Biochemist: How does a small binder hold on to a patch of greasy side chains edged with charges and polar groups? That is the problem posed by this site on a cysteine methyltransferase from Thermoprotei.

The target: MGNFLKELVYTLIQLVPIGKVTTYGSIAKILNIHPRVVGRILAKNERLIEIPCHRVVRSSGEIGGYRGGSIEFKAKLLKLEGVRVHVKNGKFYVNKEDIVDLYVRLFGNSRRS

The starting minibinder: MKEFTEEMKKAMEEFKEYMRKNGLSDEEEASIAAVFVEMLINKFGMSREEAKEVVENLLKELQ

This is the structural model for those sequences.
Amino acid sequence: MGNFLKELVYTLIQLVPIGKVTTYGSIAKILNIHPRVVGRILAKNERLIEIPCHRVVRSSGEIGGYRGGSIEFKAKLLKLEGVRVHVKNGKFYVNKEDIVDLYVRLFGNSRRS
Amino acid sequence: MKEFTEEMKKAMEEFKEYMRKNGLSDEEEASIAAVFVEMLINKFGMSREEAKEVVENLLKELQ
């Protein structure tokens, strides 16, 4: 049960292409769980290369914690991937245009098969 | 011919249990099914055709 939910979360994250990010809320909505549950699952990710959890940010765009390093390191990693990152009041934010809504991605992209 | 591993069988049962939970909208059910197809492909190495067929059969068992 808990392991199954973890695998669903990981699967969703793997759909996020390089240069884009998604949010804890987007994942949570698709799976009908609380965003905090998503955060706890990602905090335990031991497969950082295979599961790109650095591509998950807060709904505001704020870059939060990352198991693979500091928030600053996560921001640098996202910049290297082509994500637009800016600093405001000492916090890192991604450009909203780089946030994909996985819910829309799963259904919005099927307008034409 | 492919046999499902015990881990795959367990995941398939867990998928069915997840789909029965209260509070899922029709759209959430569809998206969770789509996510499970991707999981069967990415974690278990199924072809997309096989994964879709497995999930379609599981959904029939729920209806």
């Amino acid at each position: 049960m808990g392991n199954f939910l973890k695998e669903l979360v990981y699967t969703l994250i793997q759909l996020v292409p390089i240069g884009k990010v998604t949010t804890y809320g987007s994942i949570a909505k698709i799976l009908n769980i609380h965003p905090r549950v998503v955060g706890r699952i990602l905090a335990k990710n031991e497969r950082l290369i295979e599961i790109p959890c650095h591509r998950v940010v807060r709904s505001s765009g704020e870059i939060g914690g990352y198991r693979g390093g500091s928030i600053e390191f996560k921001a640098k990693l996202l910049k290297l991937e082509g994500v637009r990152v800016h600093v405001k009041n000492g916090k890192f934010y991604v450009n909203k245009e780089d946030i994909v809504d996985l819910y829309v991605r799963l259904f919005g992209n099927s307008r034409r098969s | 011919m492919k046999e499902f591993t015990e881990e795959m069988k367990k995941a398939m049962e867990e998928f069915k249990e997840y789909m029965r939970k209260n509070g899922l909208s029709d759209e959430e059910e569809a998206s969770i099914a789509a996510v499970f197809v991707e999981m069967l492909i990415n974690k278990f190495g199924m072809s997309r055709e096989e994964a879709k067929e497995v999930v379609e059969n599981l959904l029939k068992e729920l209806q």

Structural biologist: It needs to cover the grease while leaving polar atoms with partners. The binder's first helix lies over target F4, and its second crosses target L8, T11 and L12, reaching E7 on one side and Y103 and F107 on the other. All structures and binding effects here are computed, and none is measured.

Biochemist: What do the binder mutations A11->Q, E27->Q and K43->R do together?

Structural biologist: They are predicted to diminish binding sharply. A11 grazed target F4, E27 hydrogen-bonded to target Y103, and K43 formed a salt bridge with target E7. The variant has no reliable placement, so the cause is unclear.

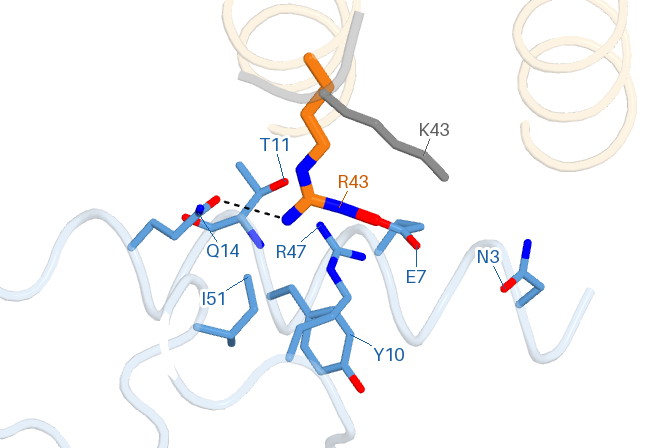
K43->R near target E7 and R47, with the old side chain gray, the new one orange and target residues blue. The close-ups each come from a single predicted structure, whose polar contacts are dashed; only those that persist from model to model count as bonds in the text.

Biochemist: And S31->F, in the second helix?

Structural biologist: That is predicted to diminish binding greatly. Serine touched target F107, and phenylalanine adds target I30 and Y103. More contact evidently isn't enough; a rigid ring may fit poorly here.

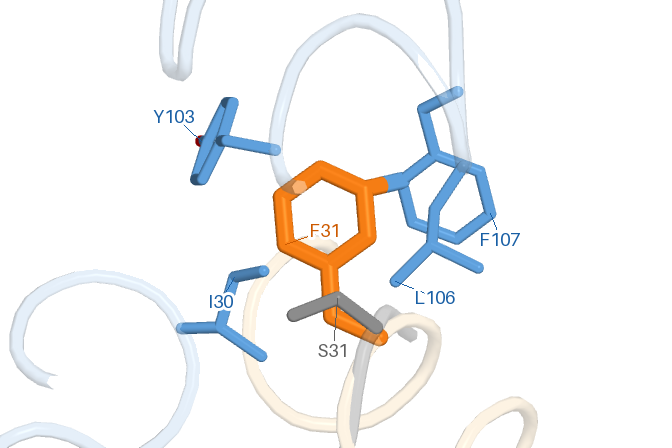
S31->F beside target I30, Y103 and F107.

Biochemist: What about S31->R?

Structural biologist: Arginine is predicted to boost binding, making this the best design so far. It lies against target I30, Y103 and F107 too, but also hydrogen-bonds to the backbone of target K29 and I30. Its flexible stem probably covers the hydrophobic surface while its tip satisfies carbonyls. Binder Y18 meanwhile loses its hydrogen bond to the backbone of target L31.

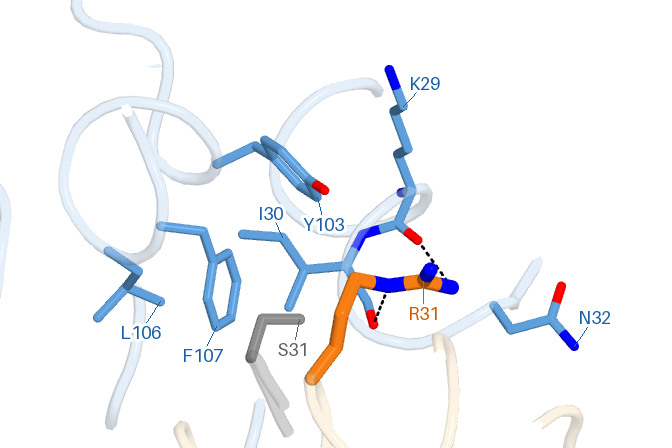
S31->R among target K29, I30, Y103 and F107.

Biochemist: Keeping R31, what happens with E14->F, F15->P and K43->A?

Structural biologist: The combination is predicted to diminish binding severely, and no dependable pose emerges. E14 and F15 rested on target F4. Proline could disrupt the first helix, and alanine cannot form the salt bridge to target E7, but these effects can't be separated.

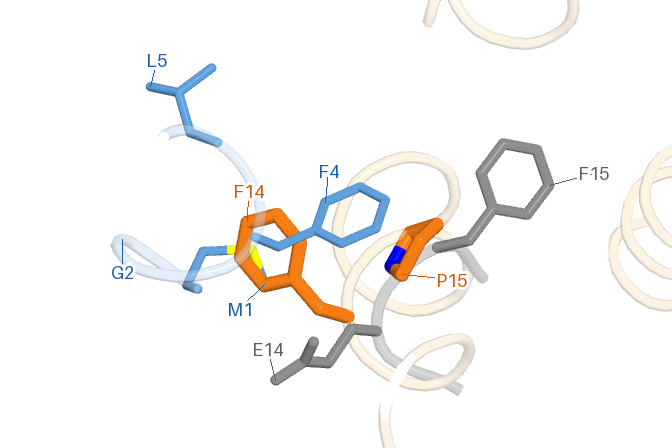
E14->F and F15->P near target F4, overlaid on the earlier design's pose.

Biochemist: And E14->A alone?

Structural biologist: Predicted binding is essentially unchanged, so E14 stays. Alanine still touches target F4, suggesting that the carboxylate contributes little.

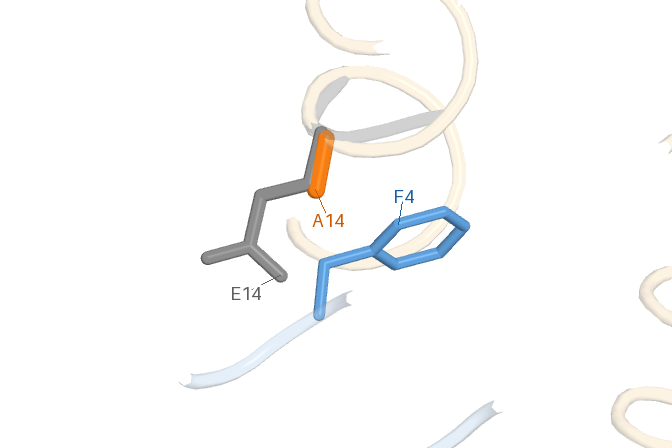
E14->A beside target F4.

Biochemist: How about E14->V, F15->L and R31->I?

Structural biologist: This variant is predicted to diminish binding heavily. Its placement is uncertain, but both first-helix mutations alter side chains that met target F4, and isoleucine cannot make arginine's hydrogen bonds. Any of them could matter.

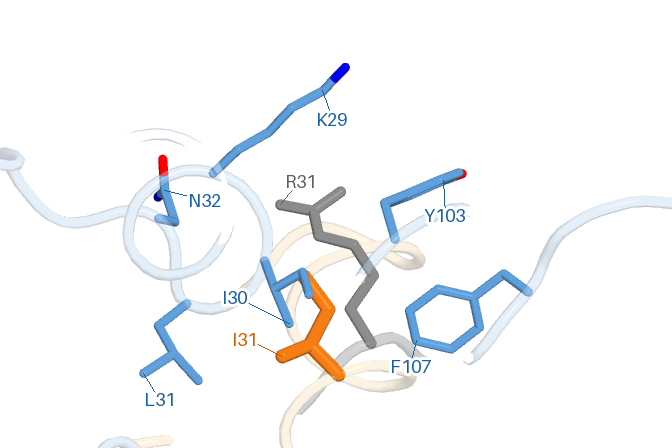
R31->I near target K29, I30 and F107, overlaid on the earlier design's pose.

Biochemist: What of E28->L, R31->M and I32->L?

Structural biologist: Together they are predicted to diminish binding. Binder L28 still touches target N32 but lacks glutamate's hydrogen bond, and binder L32 keeps the contact with target L31. Methionine covers the same target residues as arginine without bonding to the backbone. That loss is a plausible cause, though it isn't isolated.

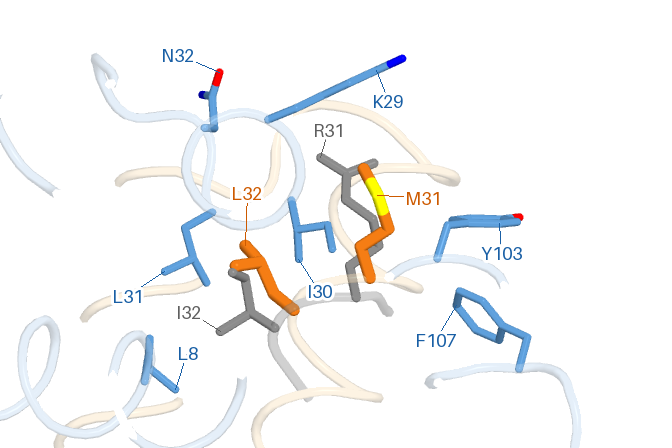
R31->M and I32->L near target I30, L31, Y103 and F107.

Biochemist: And Y18->I, R31->V and V35->L?

Structural biologist: They are predicted to diminish binding steeply, leaving no trustworthy pose. Y18 lay on target M1 and F4, while V35 nestled among target L8, T11, L12 and L31. Leucine might crowd that spot, but the aromatic ring and the arginine are gone as well.

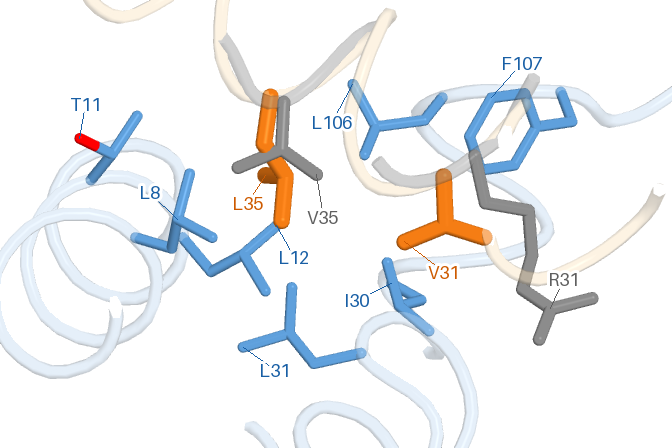
V35->L and R31->V near target L8, T11, L12 and I30, overlaid on the earlier design's pose.

Biochemist: What does R31->V do by itself?

Structural biologist: Even alone, it is predicted to diminish binding greatly. Valine retains target I30 and F107 but loses Y103 and the backbone hydrogen bonds. This supports the inference that the position needs both reach and a hydrogen-bond donor.

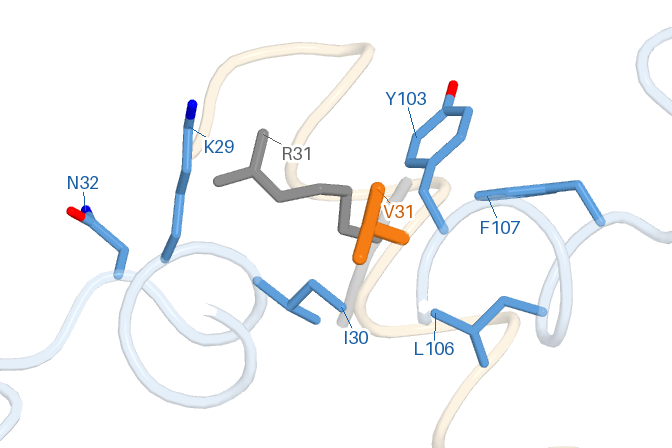
R31->V beside target I30, Y103 and F107.

Biochemist: What about E28->L, E38->F and N42->K?

Structural biologist: That set is predicted to diminish binding markedly. E28 hydrogen-bonded to target N32, E38 leaned on target L15 and L106, and N42 skimmed target T11, Q14 and L15. With no credible pose for the variant, those contacts don't identify a cause.

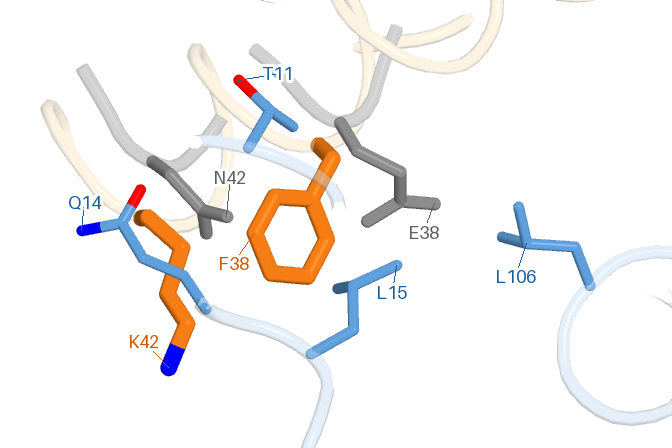
E38->F and N42->K near target T11, Q14, L15 and L106, overlaid on the earlier design's pose.

Biochemist: And F15->P, E17->R and F36->N?

Structural biologist: These are predicted to diminish binding drastically, again without a settled pose. E17 touched target M1, and both phenylalanines contacted target F4. Removing the rings while putting proline in a helix could undermine that contact and the binder's fold alike.

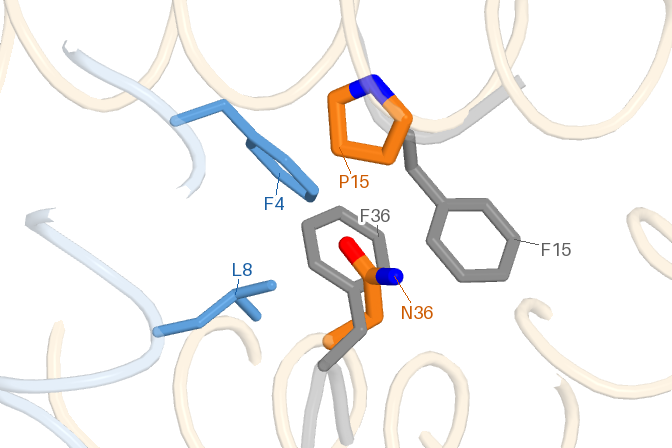
F15->P and F36->N near target F4 and L8, overlaid on the earlier design's pose.

Biochemist: How does F15->K fare?

Structural biologist: This single mutation is predicted to diminish binding sharply. No reliable pose remains, but lysine puts a charge where a ring met target F4. The position probably needs a nonpolar side chain, for the interface, the binder's core or both.

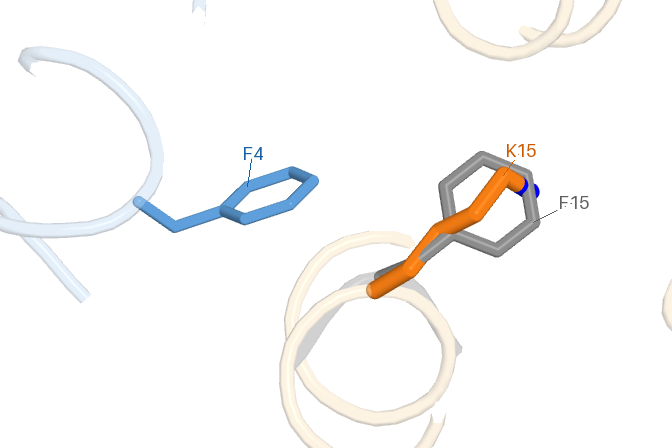
F15->K beside target F4.

Biochemist: What about E17->F, K21->Y and M39->I?

Structural biologist: They are predicted to diminish binding greatly. Binder F17 keeps the contact with target M1, whereas Y21 loses lysine's faint touch on it. I39 still meets target E7, L8 and T11 but misses F4, which methionine reached. The shorter, branched side chain may be responsible, though its companions could contribute.

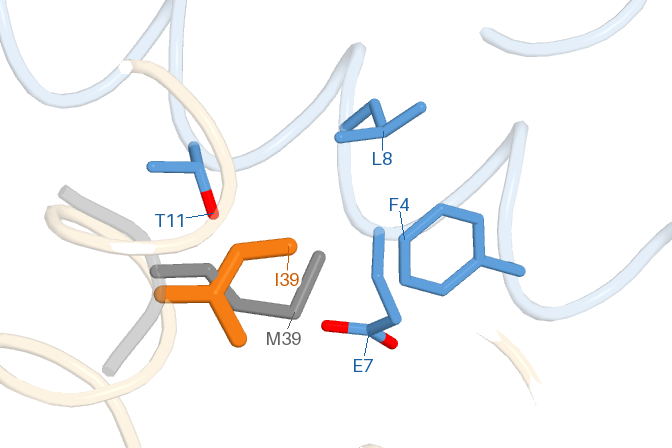
M39->I among target F4, E7, L8 and T11.

Biochemist: And E14->I?

Structural biologist: It is predicted to diminish binding. Isoleucine touches target F4 as glutamate did, but binder M39 loses target F4 and L8. Since alanine was tolerated, branched bulk here may disturb the neighboring packing.

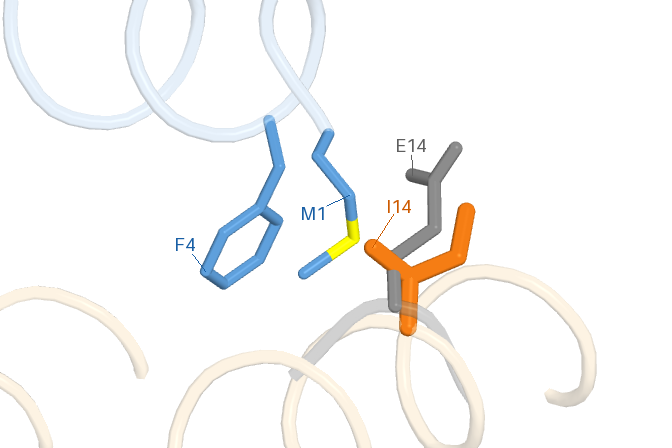
E14->I near target M1 and F4.

Biochemist: What do K21->E, E28->L and E53->Q do?

Structural biologist: The trio is predicted to boost binding and becomes the best design so far. Binder L28 gives up the hydrogen bond to target N32, stays against it and adds target L31, while binder Y18 regains target L8. K21 had only brushed target M1; neither E21 nor position 53, in the third helix, has a lasting target contact. Better hydrophobic cover is a plausible explanation, but E28->L also appeared in two poorer variants and is never tested alone.

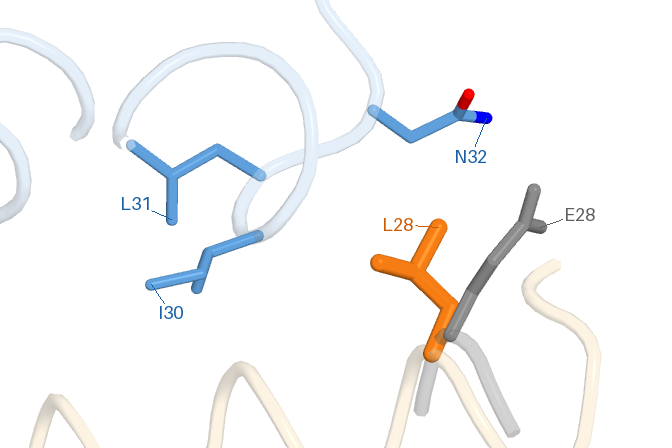
E28->L beside target I30, L31 and N32.

Biochemist: With those three kept, what about F36->W?

Structural biologist: Tryptophan is predicted to diminish binding substantially. It still touches target F4, but binder Y18 loses target F4 and L8, despite gaining a hydrogen bond to the backbone of target L31. Binder L28 loses target L31 too. The larger ring seems to displace surrounding contacts.

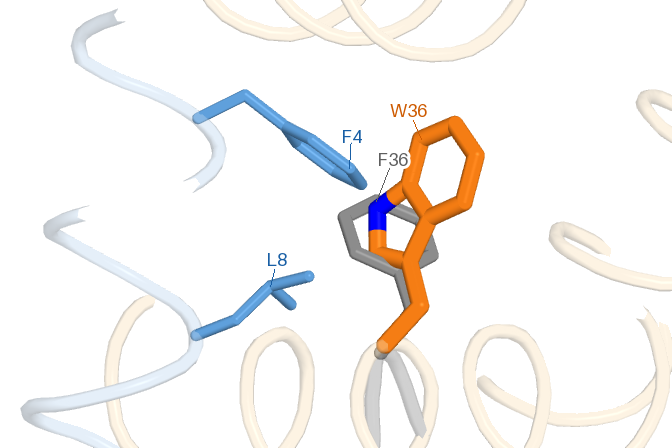
F36->W near target F4 and L8.

Biochemist: Which design comes out best overall?

Structural biologist: The one carrying S31->R, K21->E, E28->L and E53->Q. It is predicted to bind far better than the start, with a confidently modelled interface.

Its sequence: MKEFTEEMKKAMEEFKEYMRENGLSDELEARIAAVFVEMLINKFGMSREEAKQVVENLLKELQ

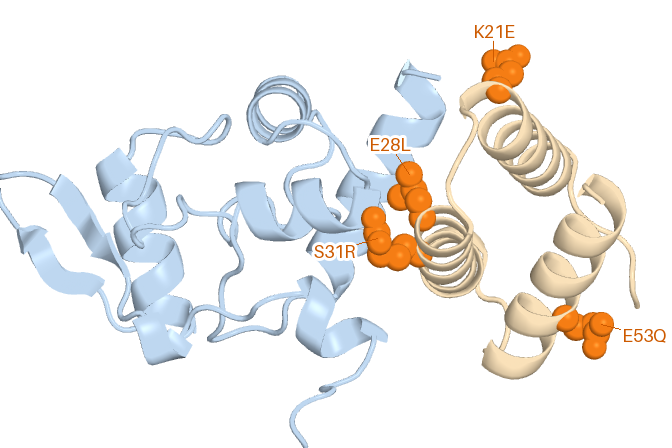
The final complex, with the target pale blue, the binder pale orange and side chains that differ from the start as orange spheres.

Biochemist: So what does this target want from a binder?

Structural biologist: The predictions favor a snug hydrophobic face with polar anchors at its edges. Binder F15, Y18 and F36 supply rings around target F4, and flexible M39 spans target F4, E7, L8 and T11. Aliphatic L28, I32 and V35 cover the target's leucines, and K43 pairs with target E7, although most of these positions are changed only in combination.

The clearest preference is arginine at binder position 31, lying across target Y103 and F107 and hydrogen-bonding to the backbone of target I30. The predictions argue against phenylalanine or valine there, lysine at 15, isoleucine at 14 and tryptophan at 36. They favor side chains that fit over those that merely add hydrophobic bulk.